Mutating a nanobody against a glycolipid-binding family protein

The target is a glycolipid-binding family protein from Pseudonocardiales, or possibly one domain of it: MSGMVTWQAEDEVGLEGARVLIGPTGFRALGRVVRTGPHGELTASYRLTLNEDHSVERLSVTAATAERERHLTMNRTEDGFWLLDDGSGSTRSDYDGAIDVDLERSPLFNTLPIRRLGLHTEHGDHVIPVLFVSLPTLSVELVDQHYRTVSVVDGDAPAVVNFSSGEFSADLTVDADGIVDHYPGLARRVRAIEPVA

The starting nanobody, numbered sequentially along its chain, is: QVQLQESGGGLVQAGGSLRLSCAASGSTSSIHEMGWYRQAPGKEREFVAAITRNGVTDYADSVKGRFTISRDNAKNTVYLQMNSLKPEDTAVYYCAVLGKYKPSTPYWGQGTQVTVSS

Computed backbone of the complex, before any changes:
Amino acid sequence: MSGMVTWQAEDEVGLEGARVLIGPTGFRALGRVVRTGPHGELTASYRLTLNEDHSVERLSVTAATAERERHLTMNRTEDGFWLLDDGSGSTRSDYDGAIDVDLERSPLFNTLPIRRLGLHTEHGDHVIPVLFVSLPTLSVELVDQHYRTVSVVDGDAPAVVNFSSGEFSADLTVDADGIVDHYPGLARRVRAIEPVA
Amino acid sequence: QVQLQESGGGLVQAGGSLRLSCAASGSTSSIHEMGWYRQAPGKEREFVAAITRNGVTDYADSVKGRFTISRDNAKNTVYLQMNSLKPEDTAVYYCAVLGKYKPSTPYWGQGTQVTVSS
């Protein structure tokens, strides 16, 4: 599967657009985020590549505000270590066995554990370690995130997967490919509207 | 539902120092970024400093080298050490916190007045 996915922000003016490639050899996404808020505007670009086992291979992110630009690369080696490089230094750590990343403001990254664990097609209930990457600062924090299937995809009805971390909780709607359609309070997927005659 | 309690403002002579504190309580588990903004009379609110849970900091150019932000994660408290204060630092200083999963909806404190006399 190859396609474009666009999400419109619900919490501020913003869009995310991503080219998503799903195939037998892996998952890749190239995306851009534009957000405005009461205290500043930001843009971000990312390139994400997964291994065949759905673990993250590489994430590259550039984030910018009017005042500065930051860049981060994250590579996960075959032996389970992460190499993080922000241009001024590097970090090597296993991050308690984390294999997923989450990028602030982007429902694309919630897709990763949902697809890896098949939560949209079979019931599951998992707490997983995840590397949370902030925007625009690109700081990296290891967190526990909880994903639990509420209902699986049924015909045209999307799956519902509860996402929670700490006291935060939201029911995500997820399509048959495991792509998030709606993250309440953050973003919803939009499609082109055909012209009306 | 996050409540913020600010303290430490006041009147100080130019060249002096103040330390602001802001403690967060309530639903604090998703707090990621804590920071300070300020608003002088007749001016728009402006960014001063911010710090993430894992210690990444950012500062406005006007305060770099004079102000230091820090946090105590166990207490959910952010501090702003303000040294070499100037009259142009006079403003109401507001604490702000941002959650990981609701990043566009900051919680704001009530503000604390800082007045720097010449």

All the structures and changes in binding described here are computed, not measured.

The first trial changes glutamate 33 to asparagine in the nanobody's CDR1 loop, which is expected to hurt badly. No reliable binding pose emerges. Glu33 only grazes the target's Thr137 in the starting design, so its contacts do not explain the loss.

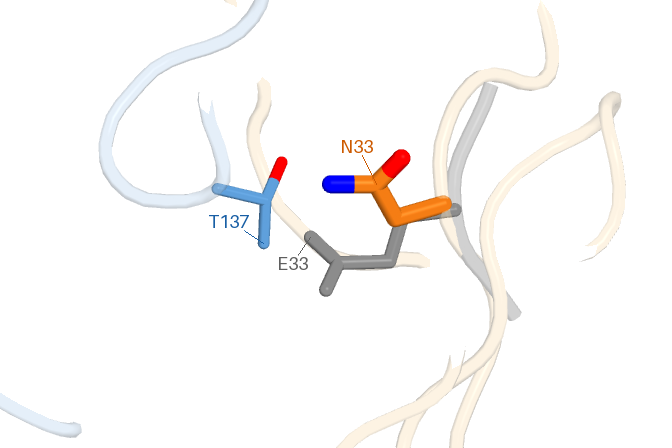
Glutamate 33 to asparagine near Thr137, with the old side chain in gray, the new one in orange and the target in blue. The close-ups each come from a single predicted structure, whose polar contacts are dashed; the description keeps to bonds found in a majority of the models.

Next come glutamate 33 to tyrosine, threonine 57 to glutamine in CDR2 and lysine 100 to phenylalanine in CDR3, a combination predicted to bind more weakly. Tyr33 reaches the target's His39, while Gln57 stays peripheral. Phe100 still lies against the target's Phe132 and Val143 but cannot keep lysine's salt bridge to Glu141. The pose shifts, and the nanobody's Asp58 loses its salt bridge to target Arg68. No single mutation can be blamed.

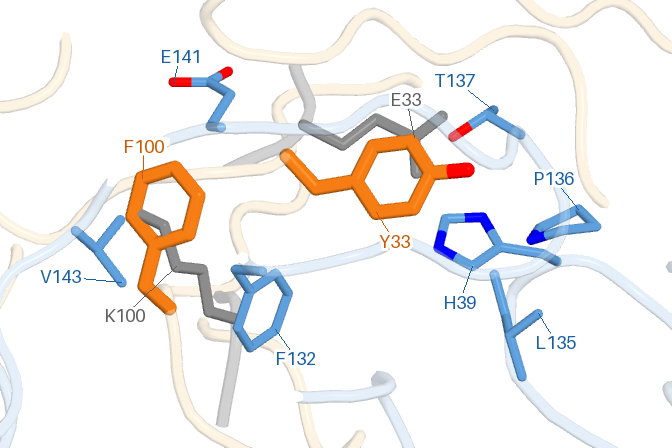
Lysine 100 to phenylalanine and glutamate 33 to tyrosine, with target residues including His39, Phe132, Glu141 and Val143.

On its own, threonine 57 to aspartate is predicted to be harmless, though no improvement. Threonine only brushes the target's Arg70, and aspartate hydrogen bonds to it through the backbone, making little apparent use of its charge. The starting design remains the parent sequence.

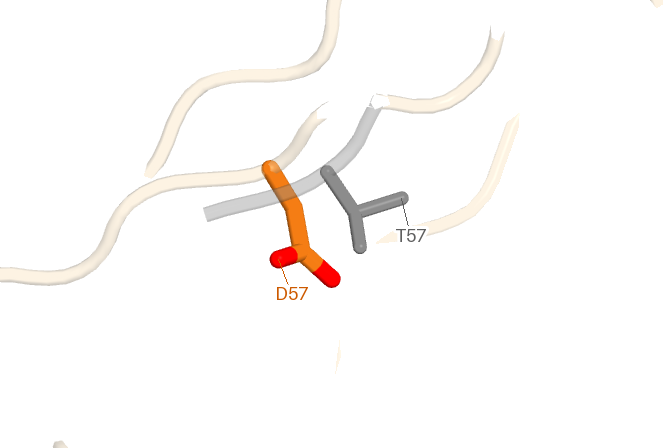
Threonine 57 to aspartate, with no target residue near enough to draw.

Changing proline 103 to glycine in CDR3 is predicted to be very harmful. Proline rests against the target's Glu104 and Arg105, whereas the variant finds no dependable pose. Glycine removes that packing surface and frees the backbone, which may let the loop lose its shape.

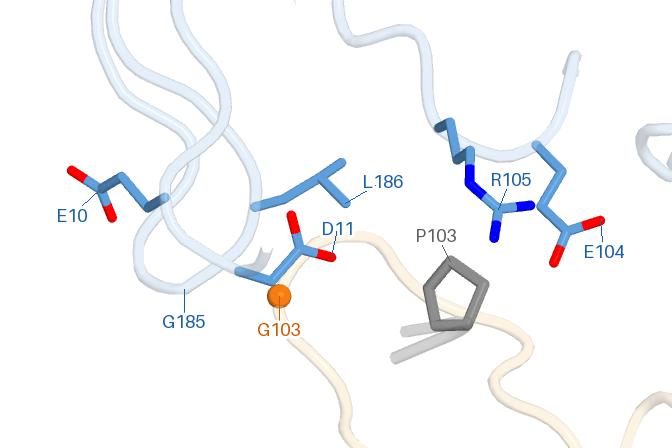
Proline 103 to glycine, with target residues including Glu104, Arg105 and Leu186.

Threonine 28 to serine in CDR1, arginine 53 to tyrosine in CDR2 and tyrosine 101 to leucine in CDR3 are together expected to hurt severely. The complex cannot be placed with confidence. Thr28 has little contact to lose, but Arg53 forms a salt bridge with the target's Glu141. Tyr101 nestles among the target's Phe132, Phe163 and Phe168 and hydrogen bonds to Gln145 and Ser165. Losing either residue could be costly.

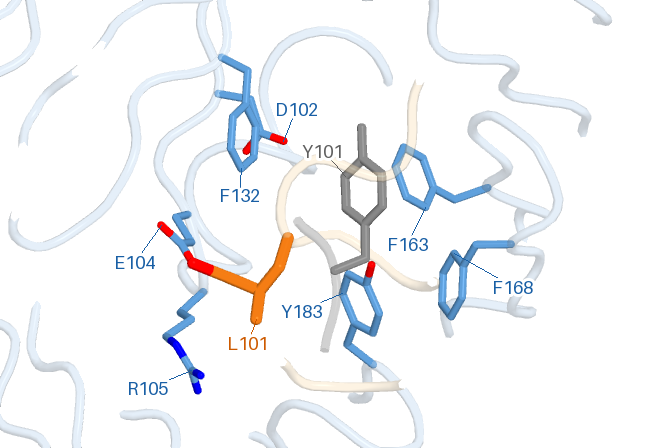
Tyrosine 101 to leucine among target residues including Phe132, Phe163 and Phe168.

With tyrosine 101 to lysine alone, the nanobody is predicted to bind far more weakly, and again no clear pose forms. A flexible, charged chain is probably a poor substitute for a flat ring among the target's phenylalanines.

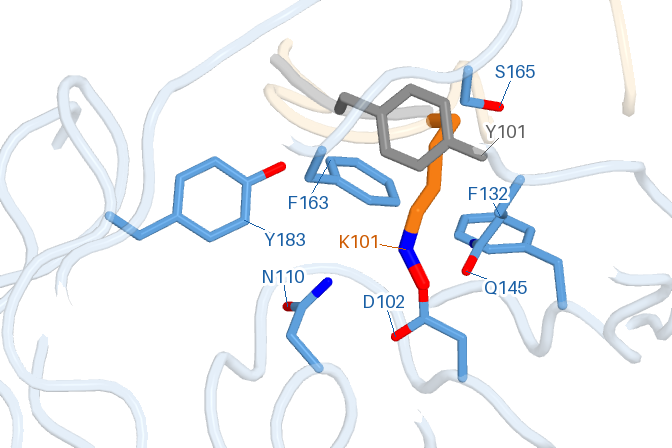
Tyrosine 101 to lysine, with target residues including Phe132, Gln145, Phe163 and Ser165.

Further along CDR3, serine 104 to alanine is expected to hurt. Serine hydrogen bonds to both the side chain and backbone of the target's Asp11 and packs against Glu12. Alanine keeps only a backbone hydrogen bond to Asp11, and neighboring Pro103 slips off the target's Glu104 and Arg105. The small hydroxyl seems to help seat the loop.

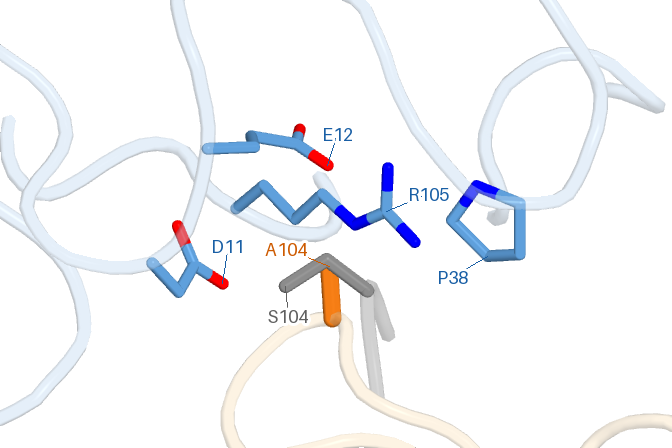
Serine 104 to alanine, with the target's Asp11, Glu12, Pro38 and Arg105.

The prediction for asparagine 54 to glycine in CDR2 is much weaker binding. Asn54 hydrogen bonds to the backbone of the target's Val140, on a strand, and without it no convincing pose appears. That bond may pin CDR2 in place, though glycine could also loosen the loop.

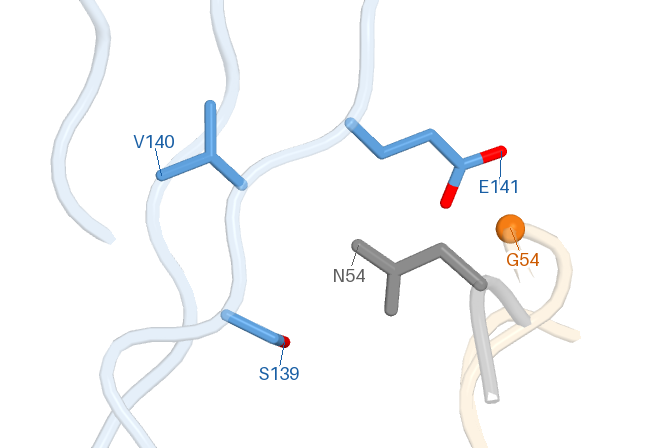
Asparagine 54 to glycine beside the target's Ser139, Val140 and Glu141.

The next trial combines serine 29 to tryptophan in CDR1, aspartate 58 to leucine in CDR2 and serine 104 to arginine, and is predicted to be harmful. Trp29 replaces a hydrogen bond to the backbone of target Glu167 with packing along Ser165 to Glu167. Leu58 trades the salt bridge to target Arg68 for contact with His39, Pro136 and Thr137. Arg104 hardly reaches the target's Asp11 despite their opposite charges, and Pro103 slips again. These effects cannot be separated here.

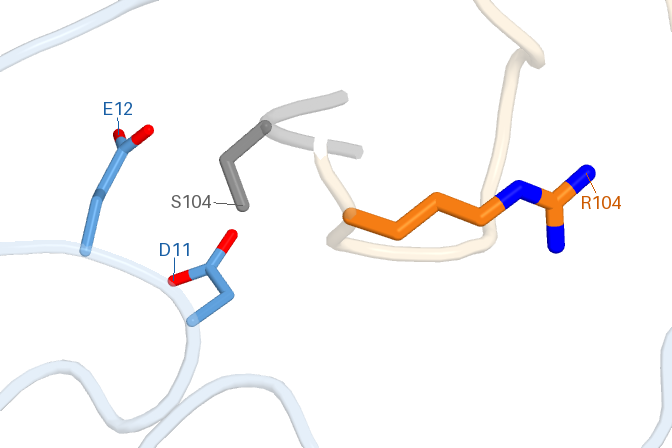
Serine 104 to arginine near the target's Asp11 and Glu12.

Tyrosine 101 to phenylalanine is expected to hurt greatly, leaving no trustworthy pose. The ring survives and only the hydroxyl goes. This suggests that the site needs tyrosine's hydrogen bonds to the target's Gln145 and Ser165, which leucine and lysine are also unlikely to reproduce.

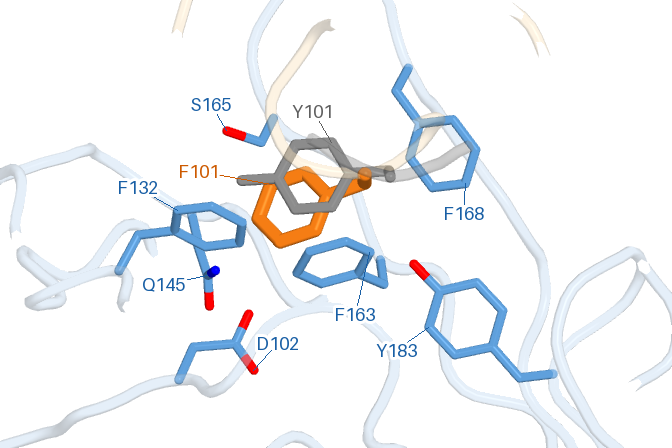
Tyrosine 101 to phenylalanine, with target residues including Phe132, Gln145, Ser165 and Phe168.

Together, threonine 28 to aspartate, threonine 57 to aspartate and lysine 100 to arginine are predicted to bind more tightly. Like the threonines, the aspartates only skim the target's Glu167 and Arg70. Arg100 keeps lysine's packing on Phe132 and Val143 and its salt bridge to Glu141. Arginine's broad, flat tip may suit that spot, but the contacts reveal no clear gain and no trial isolates it. All three mutations enter the parent sequence.

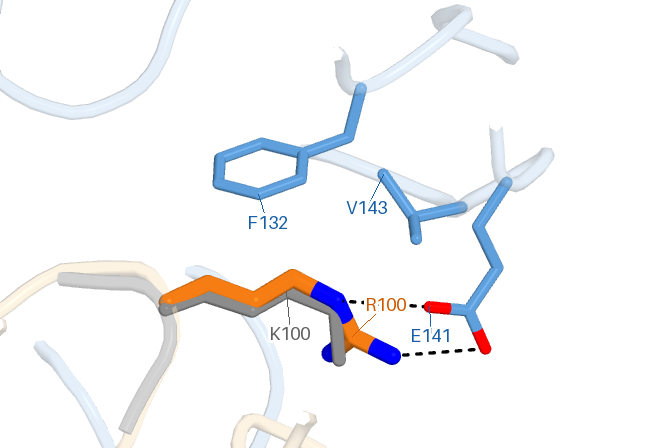
Lysine 100 to arginine beside the target's Phe132, Glu141 and Val143.

From this parent sequence, aspartate 57 to alanine, arginine 100 to lysine and serine 104 to histidine are expected to hurt sharply. No credible pose remains. Position 57 is peripheral and lysine was tolerated in the starting design, so suspicion falls, without proof, on bulky histidine replacing serine against the target's Asp11 and Glu12.

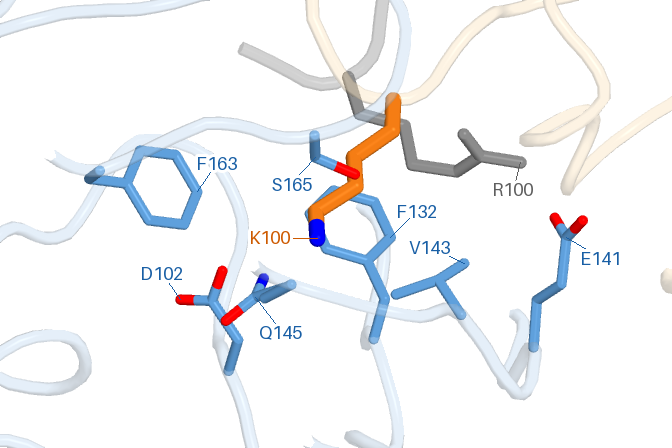
Arginine 100 to lysine, with target residues including Phe132, Glu141 and Val143.

A trial of histidine 32 to lysine in CDR1, arginine 100 to proline and serine 104 to alanine is predicted to be highly harmful, with no settled pose. In the parent sequence, His32 hydrogen bonds to the target's Glu104. That contact is put at risk along with the salt bridge at position 100 and the hydroxyl at 104, and proline may also distort CDR3.

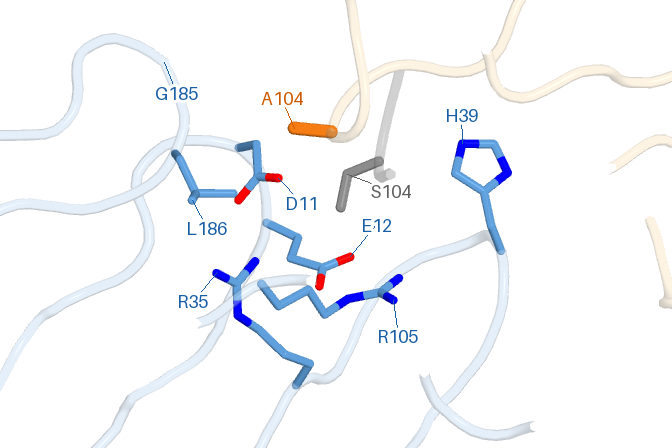
Serine 104 to alanine, with target residues including Asp11, Glu12 and Arg105.

Serine 104 to aspartate is predicted to weaken binding. The new residue makes no lasting target contact, and Pro103 again leaves the target's Glu104 and Arg105. Repulsion from Asp11 and Glu12 is plausible, but neutral and positive replacements also lose contacts here, pointing to a need for serine's size and hydroxyl.

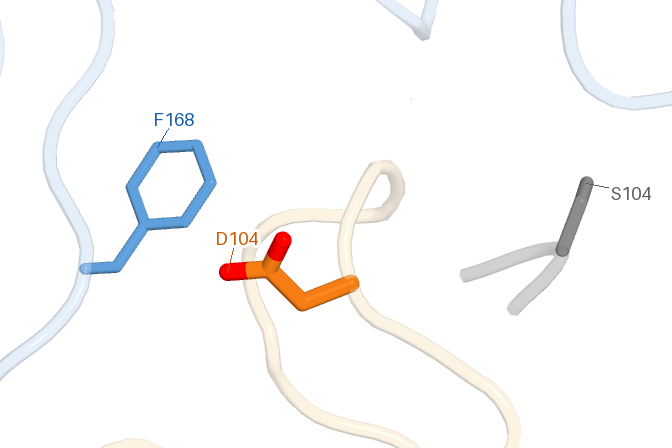
Serine 104 to aspartate, drawn with the target's Phe168.

Back in CDR1, serine 29 to tyrosine is expected to hurt. Serine now only brushes the target's Gly166, and tyrosine finds no steady partner. So small a change in contacts leaves the outcome unexplained.

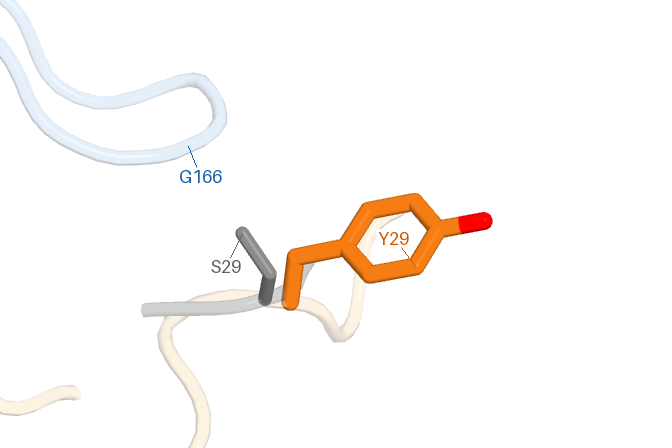
Serine 29 to tyrosine near the target's Gly166.

Aspartate 58 to leucine, this time alone, is expected to help. It gives up salt bridges to the target's Arg68 and Arg70 and packs against His39, Pro136 and Thr137. The nanobody's Tyr59 gains a backbone hydrogen bond to target Glu67, and framework Lys64 exchanges an unfavorable approach to Arg68 for a salt bridge with Glu67. Nonpolar packing and better charge pairing nearby seem to outweigh the lost bridges. The mutation is kept, and its earlier appearance shows how a useful change can hide in a combination.

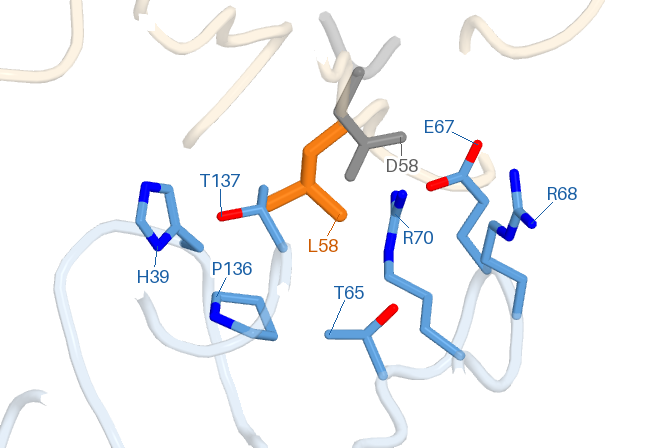
Aspartate 58 to leucine, with target residues including His39, Arg68, Arg70, Pro136 and Thr137.

The best design overall carries Asp28, Asp57, Leu58 and Arg100, and is predicted to bind far more tightly than the start, with a confidently modelled interface: QVQLQESGGGLVQAGGSLRLSCAASGSDSSIHEMGWYRQAPGKEREFVAAITRNGVDLYADSVKGRFTISRDNAKNTVYLQMNSLKPEDTAVYYCAVLGRYKPSTPYWGQGTQVTVSS

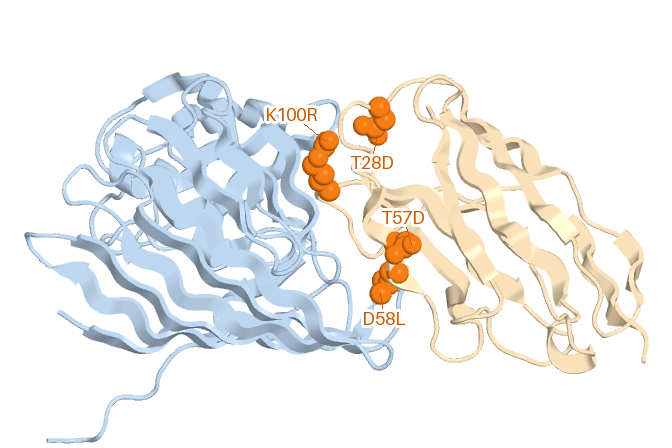
The final complex, with the target in pale blue, the nanobody in pale orange and the mutated side chains as orange spheres.

Against this target, the predictions favor a CDR3 with tyrosine at 101, offering a ring to the target's phenylalanines and a hydroxyl to Gln145 and Ser165. They also favor rigid proline at 103 and small, hydrogen-bonding serine at 104. Long, positive side chains at 53 and 100 pair with the target's Glu141, though neither position was tested alone. In CDR2, asparagine at 54 holds the target's strand, leucine at 58 suits the patch around Pro136, and 57 appears more forgiving. Glu33, which hydrogen bonds to target His39 in the final model, is worth keeping. The changes to avoid are glycine at 54 or 103, bulk at 29, and replacing Tyr101 or Ser104, even with a close chemical relative.